Q: What are the two sequences?

A: The target, a DUF1425 domain-containing protein from Paraperlucidibaca: MNSVNVIDRKMLEQRKTILGTQYDYGKISIGATGASRTATGTLSVHTTIENMTDHTQTLQGRTRFYDENRSPIEDFSAWQRITLPARGSGTYREMSLSNKAGFFYIELKEAQ

The starting binder: MRAVKRVLLDGRPYVLVRDEDGRYSLVPEAEFAAEFPERLPALEALPGDISLEEFVFILWDLARERGARTVTFNYRYPDGSHRNVVPGYEPR

Co-folded model of the target and the binder:
């Protein structure tokens, strides 16, 4: 385990209580996120996504990679469509083009 | 839930909060102020208006200080739209 999940049931309930308003944290939960090196040294990243609703959800994900000095080394990857069945799970995966990748961030949004 | 700092992100004011499990969130400042008006003046602000990318660098530093490899945050634009952002880094 090596990820911090901001969107889970415990956090959602605490935030509603503390803020005193209905704070909508979204319809998905981010699960395990990780990274590994391929045989050519490029960085492969992934995150597990869970649909917390009784309805099919369609998301888009993309990733940007940075070298160890926090300089961008590539443009954002193309938006990748991810469809999650009701109460189901999926995985977003992406891989850097460069073997110099050290940092990344994944961005997920609802598909239009 | 602990308020950490005020953040002006892409021109929009937020409060960075951290829960008991160490997870971070950006809460619109107006919503925070409606619930905790006395706590807002005591918070330090990150300098200037920062971009999402600059904020990601801050989160990478926070994650590394705690030995974590990734951190997740959610934020809501004033129009109600959401983004989920998962920064991470290759461990040494």
């Amino acid at each position: 385990m090596n990820s911090v999940n901001v969107i889970d049931r415990k956090m959602l309930e605490q935030r509603k209580t503390i803020l005193g308003t209905q704070y909508d944290y979204g319809k998905i939960s981010i699960g395990a996120t990780g990274a590994s090196r391929t045989a050519t040294g490029t960085l492969s990243v992934h995150t597990t996504i869970e649909n917390m609703t009784d309805h099919t959800q369609t998301l888009q994900g993309r990733t940007r990679f940075y070298d160890e000095n926090r300089s961008p080394i590539e443009d954002f990857s193309a938006w990748q469509r991810i469809t999650l069945p009701a109460r189901g799970s999926g995985t977003y995966r992406e891989m850097s083009l460069s073997n110099k990748a050290g940092f990344f961030y994944i961005e997920l949004k609802e598909a239009q | 839930m602990r308020a950490v700092k005020r953040v002006l992100l892409d021109g929009r004011p937020y409060v960075l909060v951290r829960d008991e499990d160490g997870r971070y969130s950006l809460v619109p400042e107006a919503e925070f102020a409606a619930e905790f008006p006395e706590r807002l003046p005591a918070l330090e602000a990150l300098p200037g208006d920062i971009s999402l990318e600059e904020f990601v660098f801050i989160l990478w530093d926070l994650a590394r200080e705690r030995g974590a490899r990734t951190v997740t945050f959610n934020y809501r634009y004033p129009d109600g739209s959401h983004r989920n952002v998962v920064p991470g880094y290759e461990p040494r």

Q: Where do they meet?

A: The binder's fifth strand pairs with the target's backbone between Gly102 and Leu108, while its second helix lies against target Tyr66, Arg70 and Phe103 to Tyr105. Every structure and binding verdict here is a prediction from modelling, not a measurement. Residues are the binder's unless assigned to the target.

Q: Phe57 packs on target Tyr66 and Arg70, Asp61 forms a salt bridge with that arginine, and Arg64 sits near its like charge. Would p.Phe57Arg + p.Asp61Glu + p.Arg64Gly hurt binding?

A: No, likely no real effect, so the start remains the best design so far. Arg57 hydrogen-bonds to target Arg70's backbone, Glu61 only grazes that residue, and Gly64 makes no contact. Relief from repulsion may offset the lost packing and salt bridge.

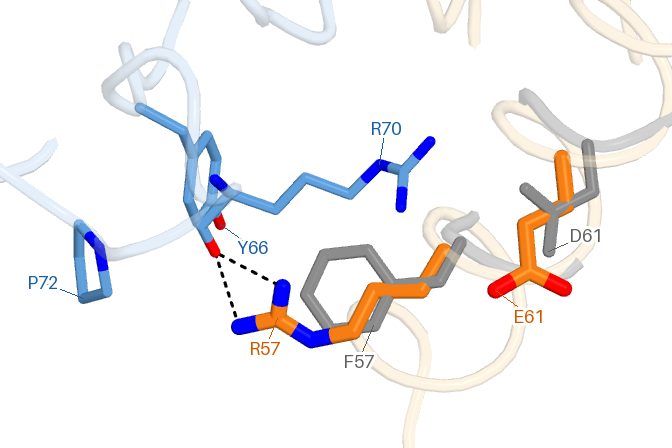
p.Phe57Arg and p.Asp61Glu near target Tyr66, Arg70 and Pro72, with old side chains gray, new ones orange and target residues blue. Here and below, any dashes link polar atoms that lie close in one sampled model; the description keeps to bonds found in a majority of the models.

Q: Asp61 has that salt bridge, and His82 rests on target Tyr25. Is p.Asp61Val + p.His82Lys a downgrade?

A: Yes, a predicted downgrade, with no reliable placement of the binder. Valine cannot pair with arginine and lysine lacks histidine's ring, so either swap could be responsible.

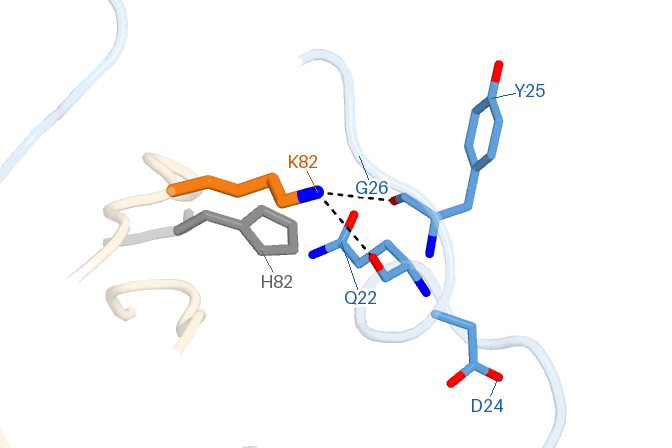
p.His82Lys beside target Asp24 and Tyr25.

Q: Met1 has no lasting contact, Arg23 touches target Asn5 and Val6, and Glu35 touches target Leu19. Assume p.Met1Glu + p.Arg23Glu + p.Glu35Met. Does binding drop?

A: No, it's predicted to stay level. The binder shifts and none of the new residues holds the target, suggesting those contacts are dispensable.

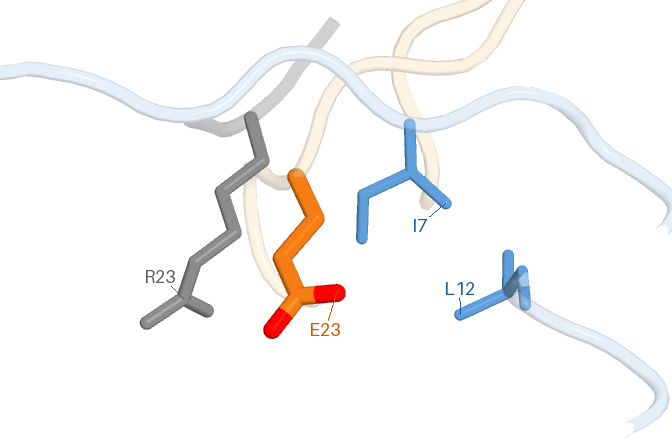
p.Arg23Glu near target Ile7 and Leu12, with the old binder overlaid on the new pose.

Q: Ser25 brushes target Met11 and Arg15, and Leu26 has no partner. Arg83 forms a salt bridge with target Glu107 and packs on target Lys109. Would p.Ser25Asn + p.Leu26Met + p.Arg83Lys hurt?

A: No, little change is expected. In a shifted pose, Asn25 and Met26 stay off the target, while Lys83 keeps the salt bridge, so lysine seems an adequate substitute.

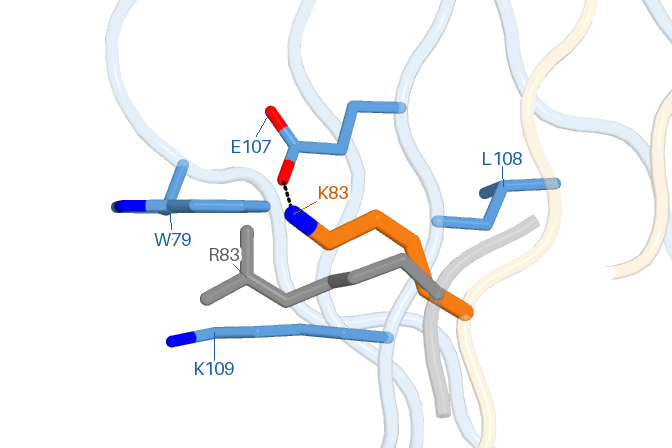
p.Arg83Lys beside target Trp79, Glu107 and Lys109.

Q: Glu31 lies on target Tyr23, and Arg83 pairs with target Glu107. Should p.Glu31Asp + p.Arg83Tyr count as a downgrade?

A: No, essentially a lateral move in the prediction. The pose moves, Asp31 loses contact, and Tyr83 lies across target Glu107 to Lys109. That packing, or a new salt bridge from Arg76 to target Asp24, may replace the lost charge pair.

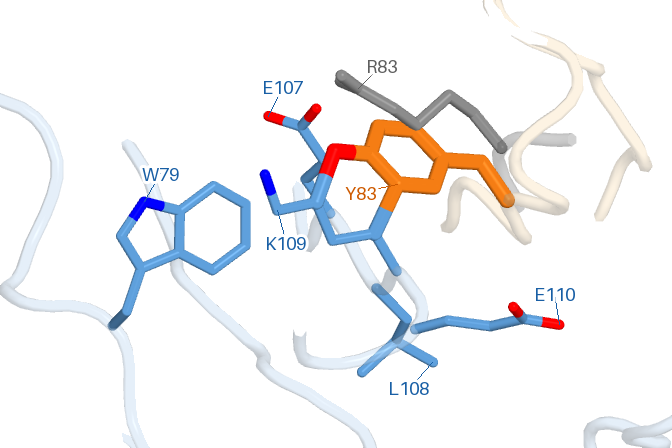
p.Arg83Tyr beside target Glu107, Leu108 and Lys109.

Q: Met1 is free, while Phe57 and Asp61 both engage target Arg70. Assuming p.Met1Thr + p.Phe57Tyr + p.Asp61Tyr, does binding fall?

A: Yes, it's predicted to fall, and the docking becomes uncertain. As with valine, position 61 loses its negative charge, a plausible but unisolated cause.

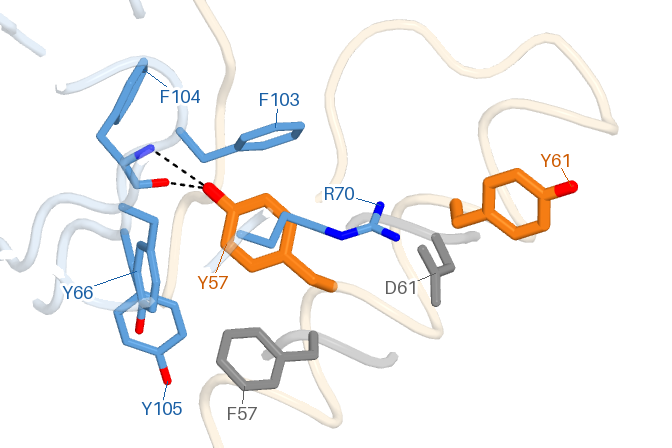
p.Phe57Tyr and p.Asp61Tyr near target Tyr66, Arg70 and Phe103.

Q: Glu31 touches target Tyr23, Phe36 has no steady contact, and Arg92 skims target Glu68. Would p.Glu31Lys + p.Phe36Met + p.Arg92Ala hurt?

A: Yes, it's predicted to hurt, leaving no dependable pose. Such sparse contacts don't explain why.

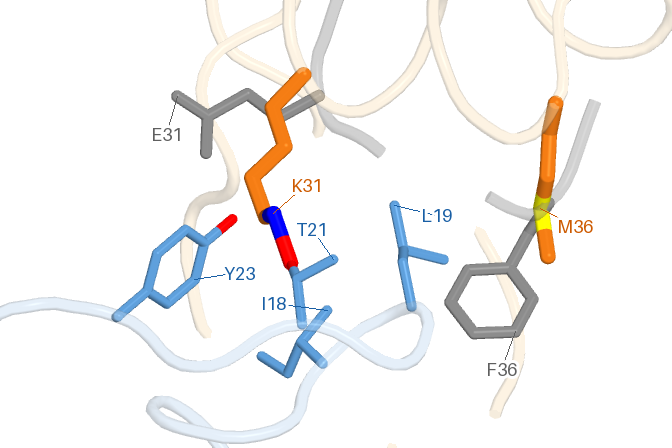
p.Glu31Lys and p.Phe36Met near target Leu19 and Tyr23.

Q: Leu52 grazes target Tyr105, Arg69 touches target Asn2, and Glu90 packs on target Leu43 while pairing backbones with target Gly102. Is p.Leu52Ile + p.Arg69Trp + p.Glu90Thr a step down?

A: Yes, a predicted step down, with the binder's position unresolved. Short, branched threonine may suit the end of the strand pairing poorly, though the other swaps could matter too.

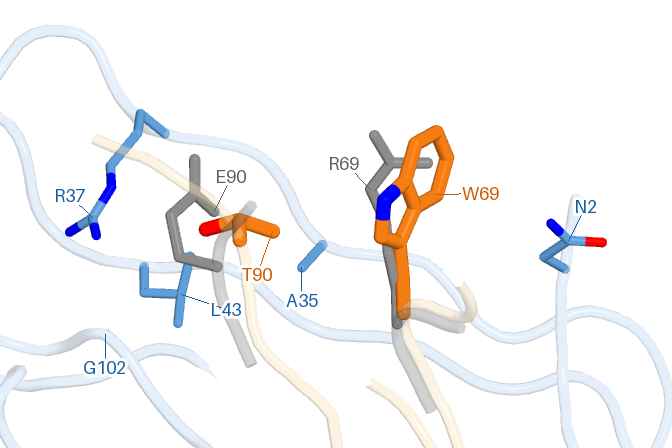
p.Glu90Thr and p.Arg69Trp near target Asn2, Leu43 and Gly102.

Q: Leu26 has no partner, Thr72 packs on target Ile30, and Asn74 on target Ile7. Assume p.Leu26Trp + p.Thr72Ile + p.Asn74Phe. Does binding drop?

A: Yes, it's predicted to drop sharply, and no convincing complex emerges. The added hydrophobic bulk may not fit, despite the nonpolar neighbours.

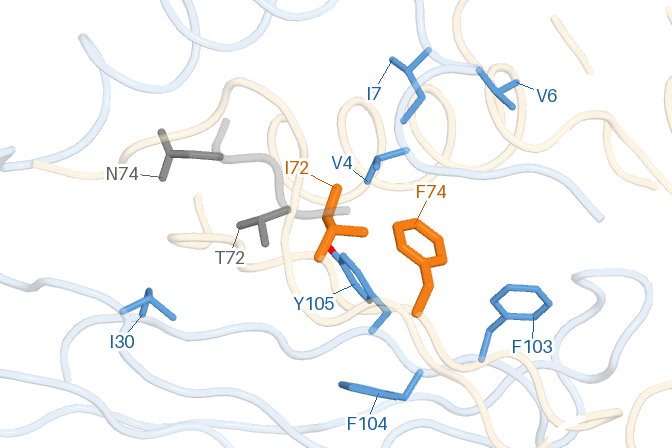
p.Thr72Ile and p.Asn74Phe near target Val6, Ile7 and Ile30.

Q: Phe57 sits on target Tyr66 and Arg70, and Thr72 on target Ile30. Would p.Phe57Arg + p.Thr72Gln hurt?

A: No, it should help greatly, and this mutant becomes the best design so far. Arg57 hydrogen-bonds to target Arg70's backbone, Gln72 still packs on target Ile30, and a shift brings Pro87 onto target Tyr105. Unbranched glutamine may let the strands settle better, but neither swap appears alone.

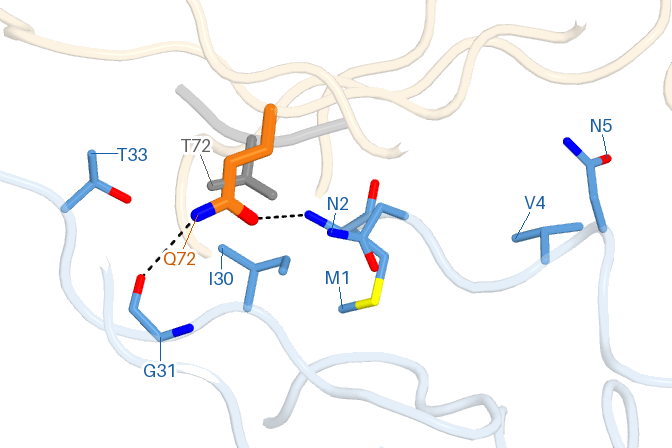
p.Thr72Gln beside target Ile30, Gly31 and Thr33.

Q: Asn84 packs on target Ile30 and pairs backbones with target Leu108, as Gly88 does with target Phe104. Is p.Asn84Ser + p.Gly88Leu a downgrade?

A: Yes, a large predicted downgrade, without a trustworthy pose. Both sit in the pairing strand, where leucine may crowd a spot that suits glycine, or serine may pack too little.

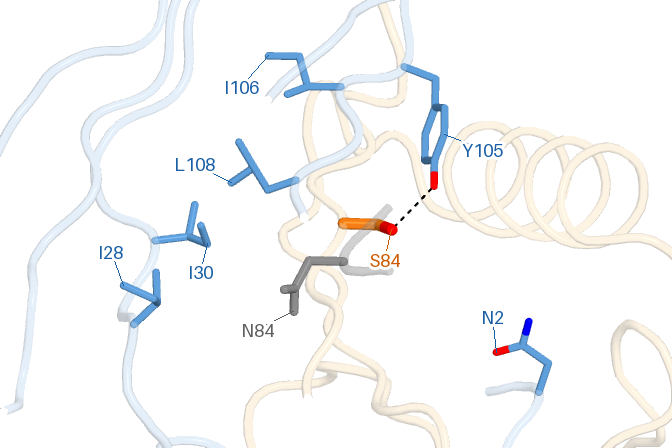
p.Asn84Ser near target Ile28, Ile30 and Leu108.

Q: Phe73 has no steady target contact, and Pro87 rests on target Tyr105. Assuming p.Phe73Tyr + p.Pro87Arg, does binding decline?

A: Yes, a steep decline is predicted, and the placement is unreliable. Long, charged arginine may fit poorly where proline meets the ring, though Tyr73 could share the blame.

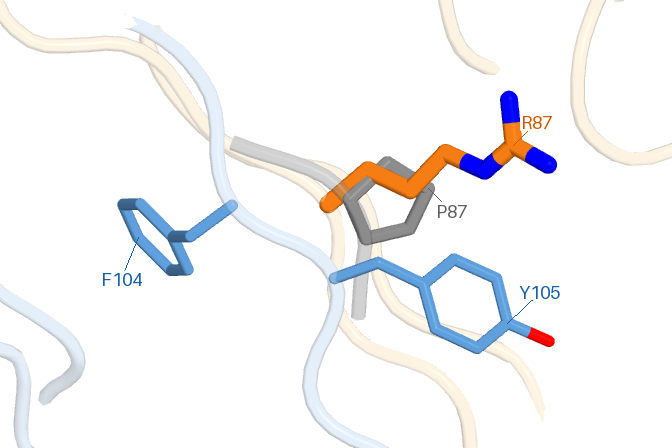
p.Pro87Arg beside target Phe104 and Tyr105.

Q: Glu53 forms a salt bridge with target Arg64 and both hydrogen-bonds to and packs on target Tyr66. Phe73 has no partner. Would p.Glu53Asp + p.Phe73Tyr hurt?

A: Yes, it's predicted to hurt badly. Asp53 keeps both polar links but loses the packing, and the shifted pose separates Pro87 from target Tyr105. Tyr73 makes no contact yet features in both of these large losses, so its hydroxyl might disturb the binder itself.

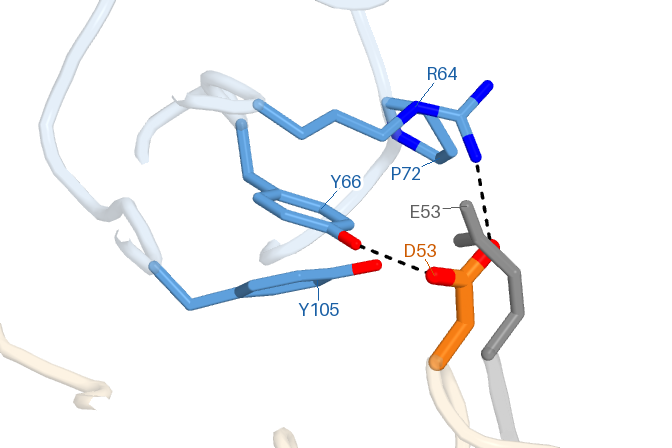
p.Glu53Asp beside target Arg64, Tyr66 and Tyr105.

Q: Ala33 and Ala34, in the first helix, make no target contact. Is p.Ala33Arg + p.Ala34Glu a downgrade?

A: No, a predicted upgrade, carried forward as the best design so far. Neither new residue reaches the target, although Leu52 now packs on target Tyr105. Any benefit seems indirect, and the contacts don't reveal its cause.

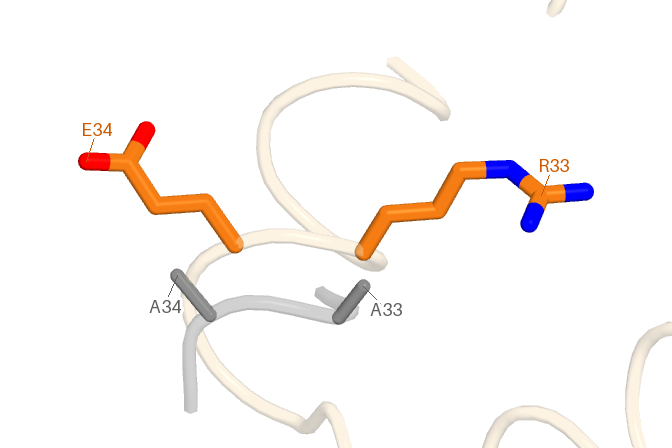
p.Ala33Arg and p.Ala34Glu, with the old binder overlaid on the new pose and no target residue close enough to draw.

Q: The binder's Leu43 has no partner. Glu90 packs on target Ala35 and Leu43 and pairs with target Gly102. Assume p.Leu43Lys + p.Glu90Val. Does binding drop?

A: Yes, a large drop is predicted. Lys43 stays clear and Val90 keeps those contacts, but Leu52 and Glu53 lose their hold on target Tyr105. Like threonine, valine is branched and uncharged, perhaps a poor match near target Arg37.

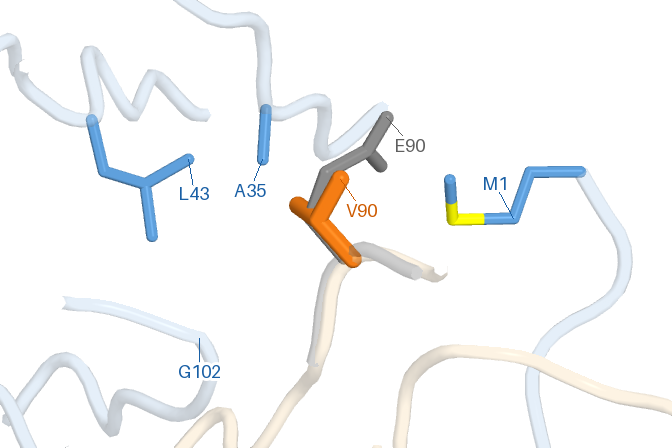
p.Glu90Val beside target Ala35, Leu43 and Gly102.

Q: Lys5 and Leu43 are off the interface, and the binder's Arg64 sits near target Arg70. Would p.Lys5Ala + p.Leu43Lys + p.Arg64Val hurt?

A: No, it should help, making this the best design so far. Ala5 and Lys43 make no contact, while in the shifted pose Val64 packs on target Phe103. Trading repulsion for packing plausibly helps, since glycine, in a level mutant, offered no packing. Lys43's presence here also points to Val90 as the previous mutant's problem.

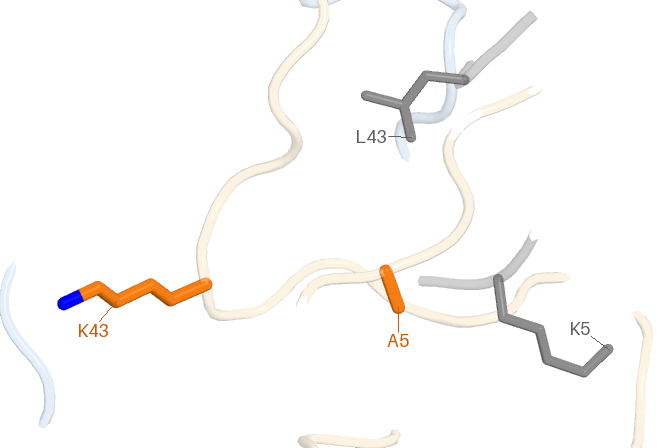
p.Leu43Lys and p.Lys5Ala, with the old binder overlaid on the new pose and no target residue within drawing range.

Q: Ala42 is free, Gln72 packs on target Ile30, and Tyr77 hydrogen-bonds to target Glu107. Is p.Ala42Pro + p.Gln72Ser + p.Tyr77Leu a downgrade?

A: Yes, a predicted downgrade. The binder moves, Pro42 and Leu77 make no contact, and Ser72 hardly reaches target Ile30. Serine is probably too short, and leucine cannot supply the hydrogen bond.

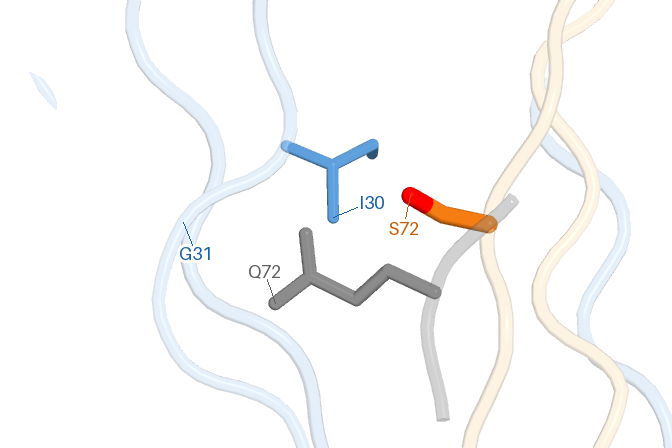
p.Gln72Ser beside target Ile30 and Gly31.

Q: Leu46 has no target contact, and Pro87 lies on target Tyr105. Assuming p.Leu46Phe + p.Pro87Asp, does binding fall?

A: Yes, it's predicted to fall a long way. Phe46 stays off the target, Asp87 only grazes target Phe104 and Tyr105, and the shift costs Trp60 its grip on target Phe104. Both charges tried at 87 accompany large losses, suggesting this aromatic patch prefers a nonpolar partner.

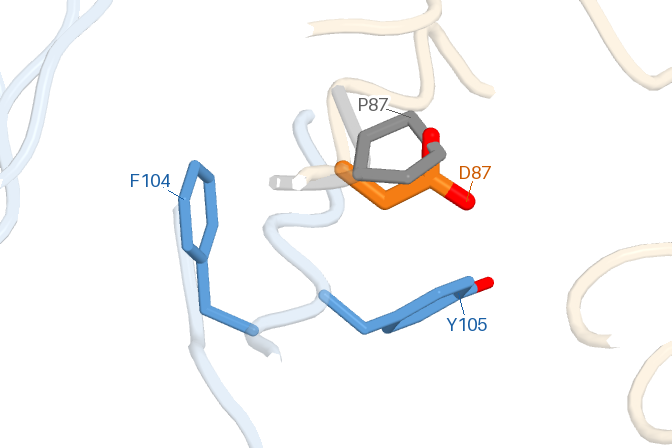
p.Pro87Asp beside target Phe104 and Tyr105.

Q: Leu52 and Val85 both pack on target Tyr105. Would p.Leu52Ile + p.Val85Ala hurt?

A: Yes, it's predicted to hurt. In the shifted pose, Ala85 still touches that ring and Phe73 joins it, but Ile52 nearly loses it. The ring is probably less snugly enclosed.

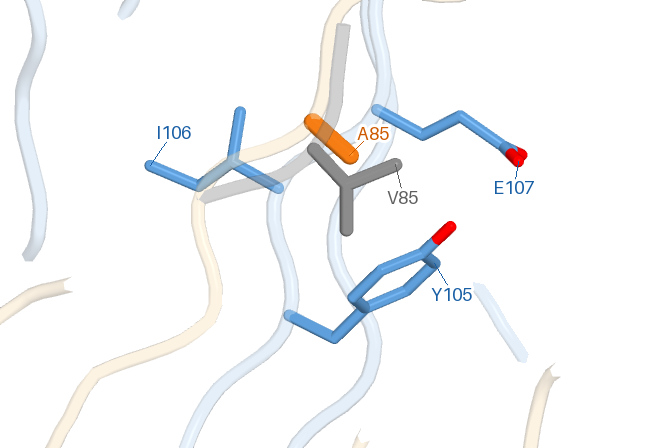
p.Val85Ala beside target Tyr105, Ile106 and Glu107.

Q: Which design is best overall?

A: The one carrying p.Lys5Ala + p.Ala33Arg + p.Ala34Glu + p.Leu43Lys + p.Phe57Arg + p.Arg64Val + p.Thr72Gln. Its modelled interface is confident, and its predicted binding far exceeds the start's.

Its sequence: MRAVARVLLDGRPYVLVRDEDGRYSLVPEAEFREEFPERLPAKEALPGDISLEEFVRILWDLAVERGARTVQFNYRYPDGSHRNVVPGYEPR

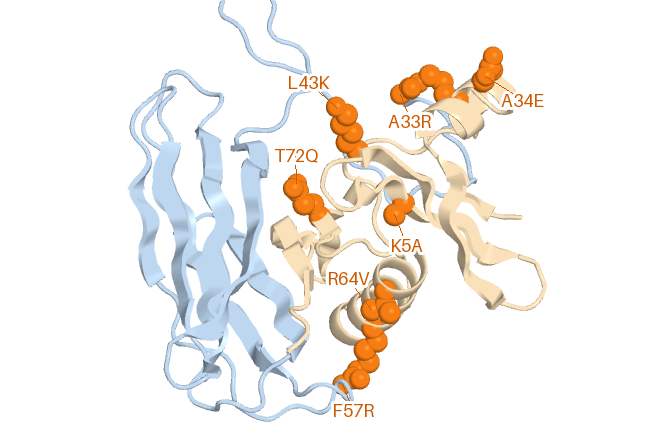
The whole final complex, with the target pale blue, the binder pale orange and the changed side chains as orange spheres.

Q: What does this target want from a binder?

A: The predictions favor a strand in which Asn84, Val86, Gly88 and Glu90 pair backbones with target Leu108, Ile106, Phe104 and Gly102. They favor nonpolar cover for the target's rings: Leu52, Val56, Val85 and Pro87 around Tyr105, Trp60 on Tyr66, Phe103 and Phe104, and Val64 and Tyr89 on Phe103.

Around that core, Glu53 hydrogen-bonds to target Tyr66, Arg57 and Asp61 hold target Arg70, Gln72 reaches target Ile30, and Tyr77 and Arg83 engage target Glu107. Position 83 also tolerates lysine or tyrosine.

Because the swaps come in groups, the warnings are inferences. The predictions favor avoiding charge at 87, bulk at 88, short branched residues at 90, uncharged residues at 61, tyrosine at 73, and shortened side chains at 53, 72 and 85.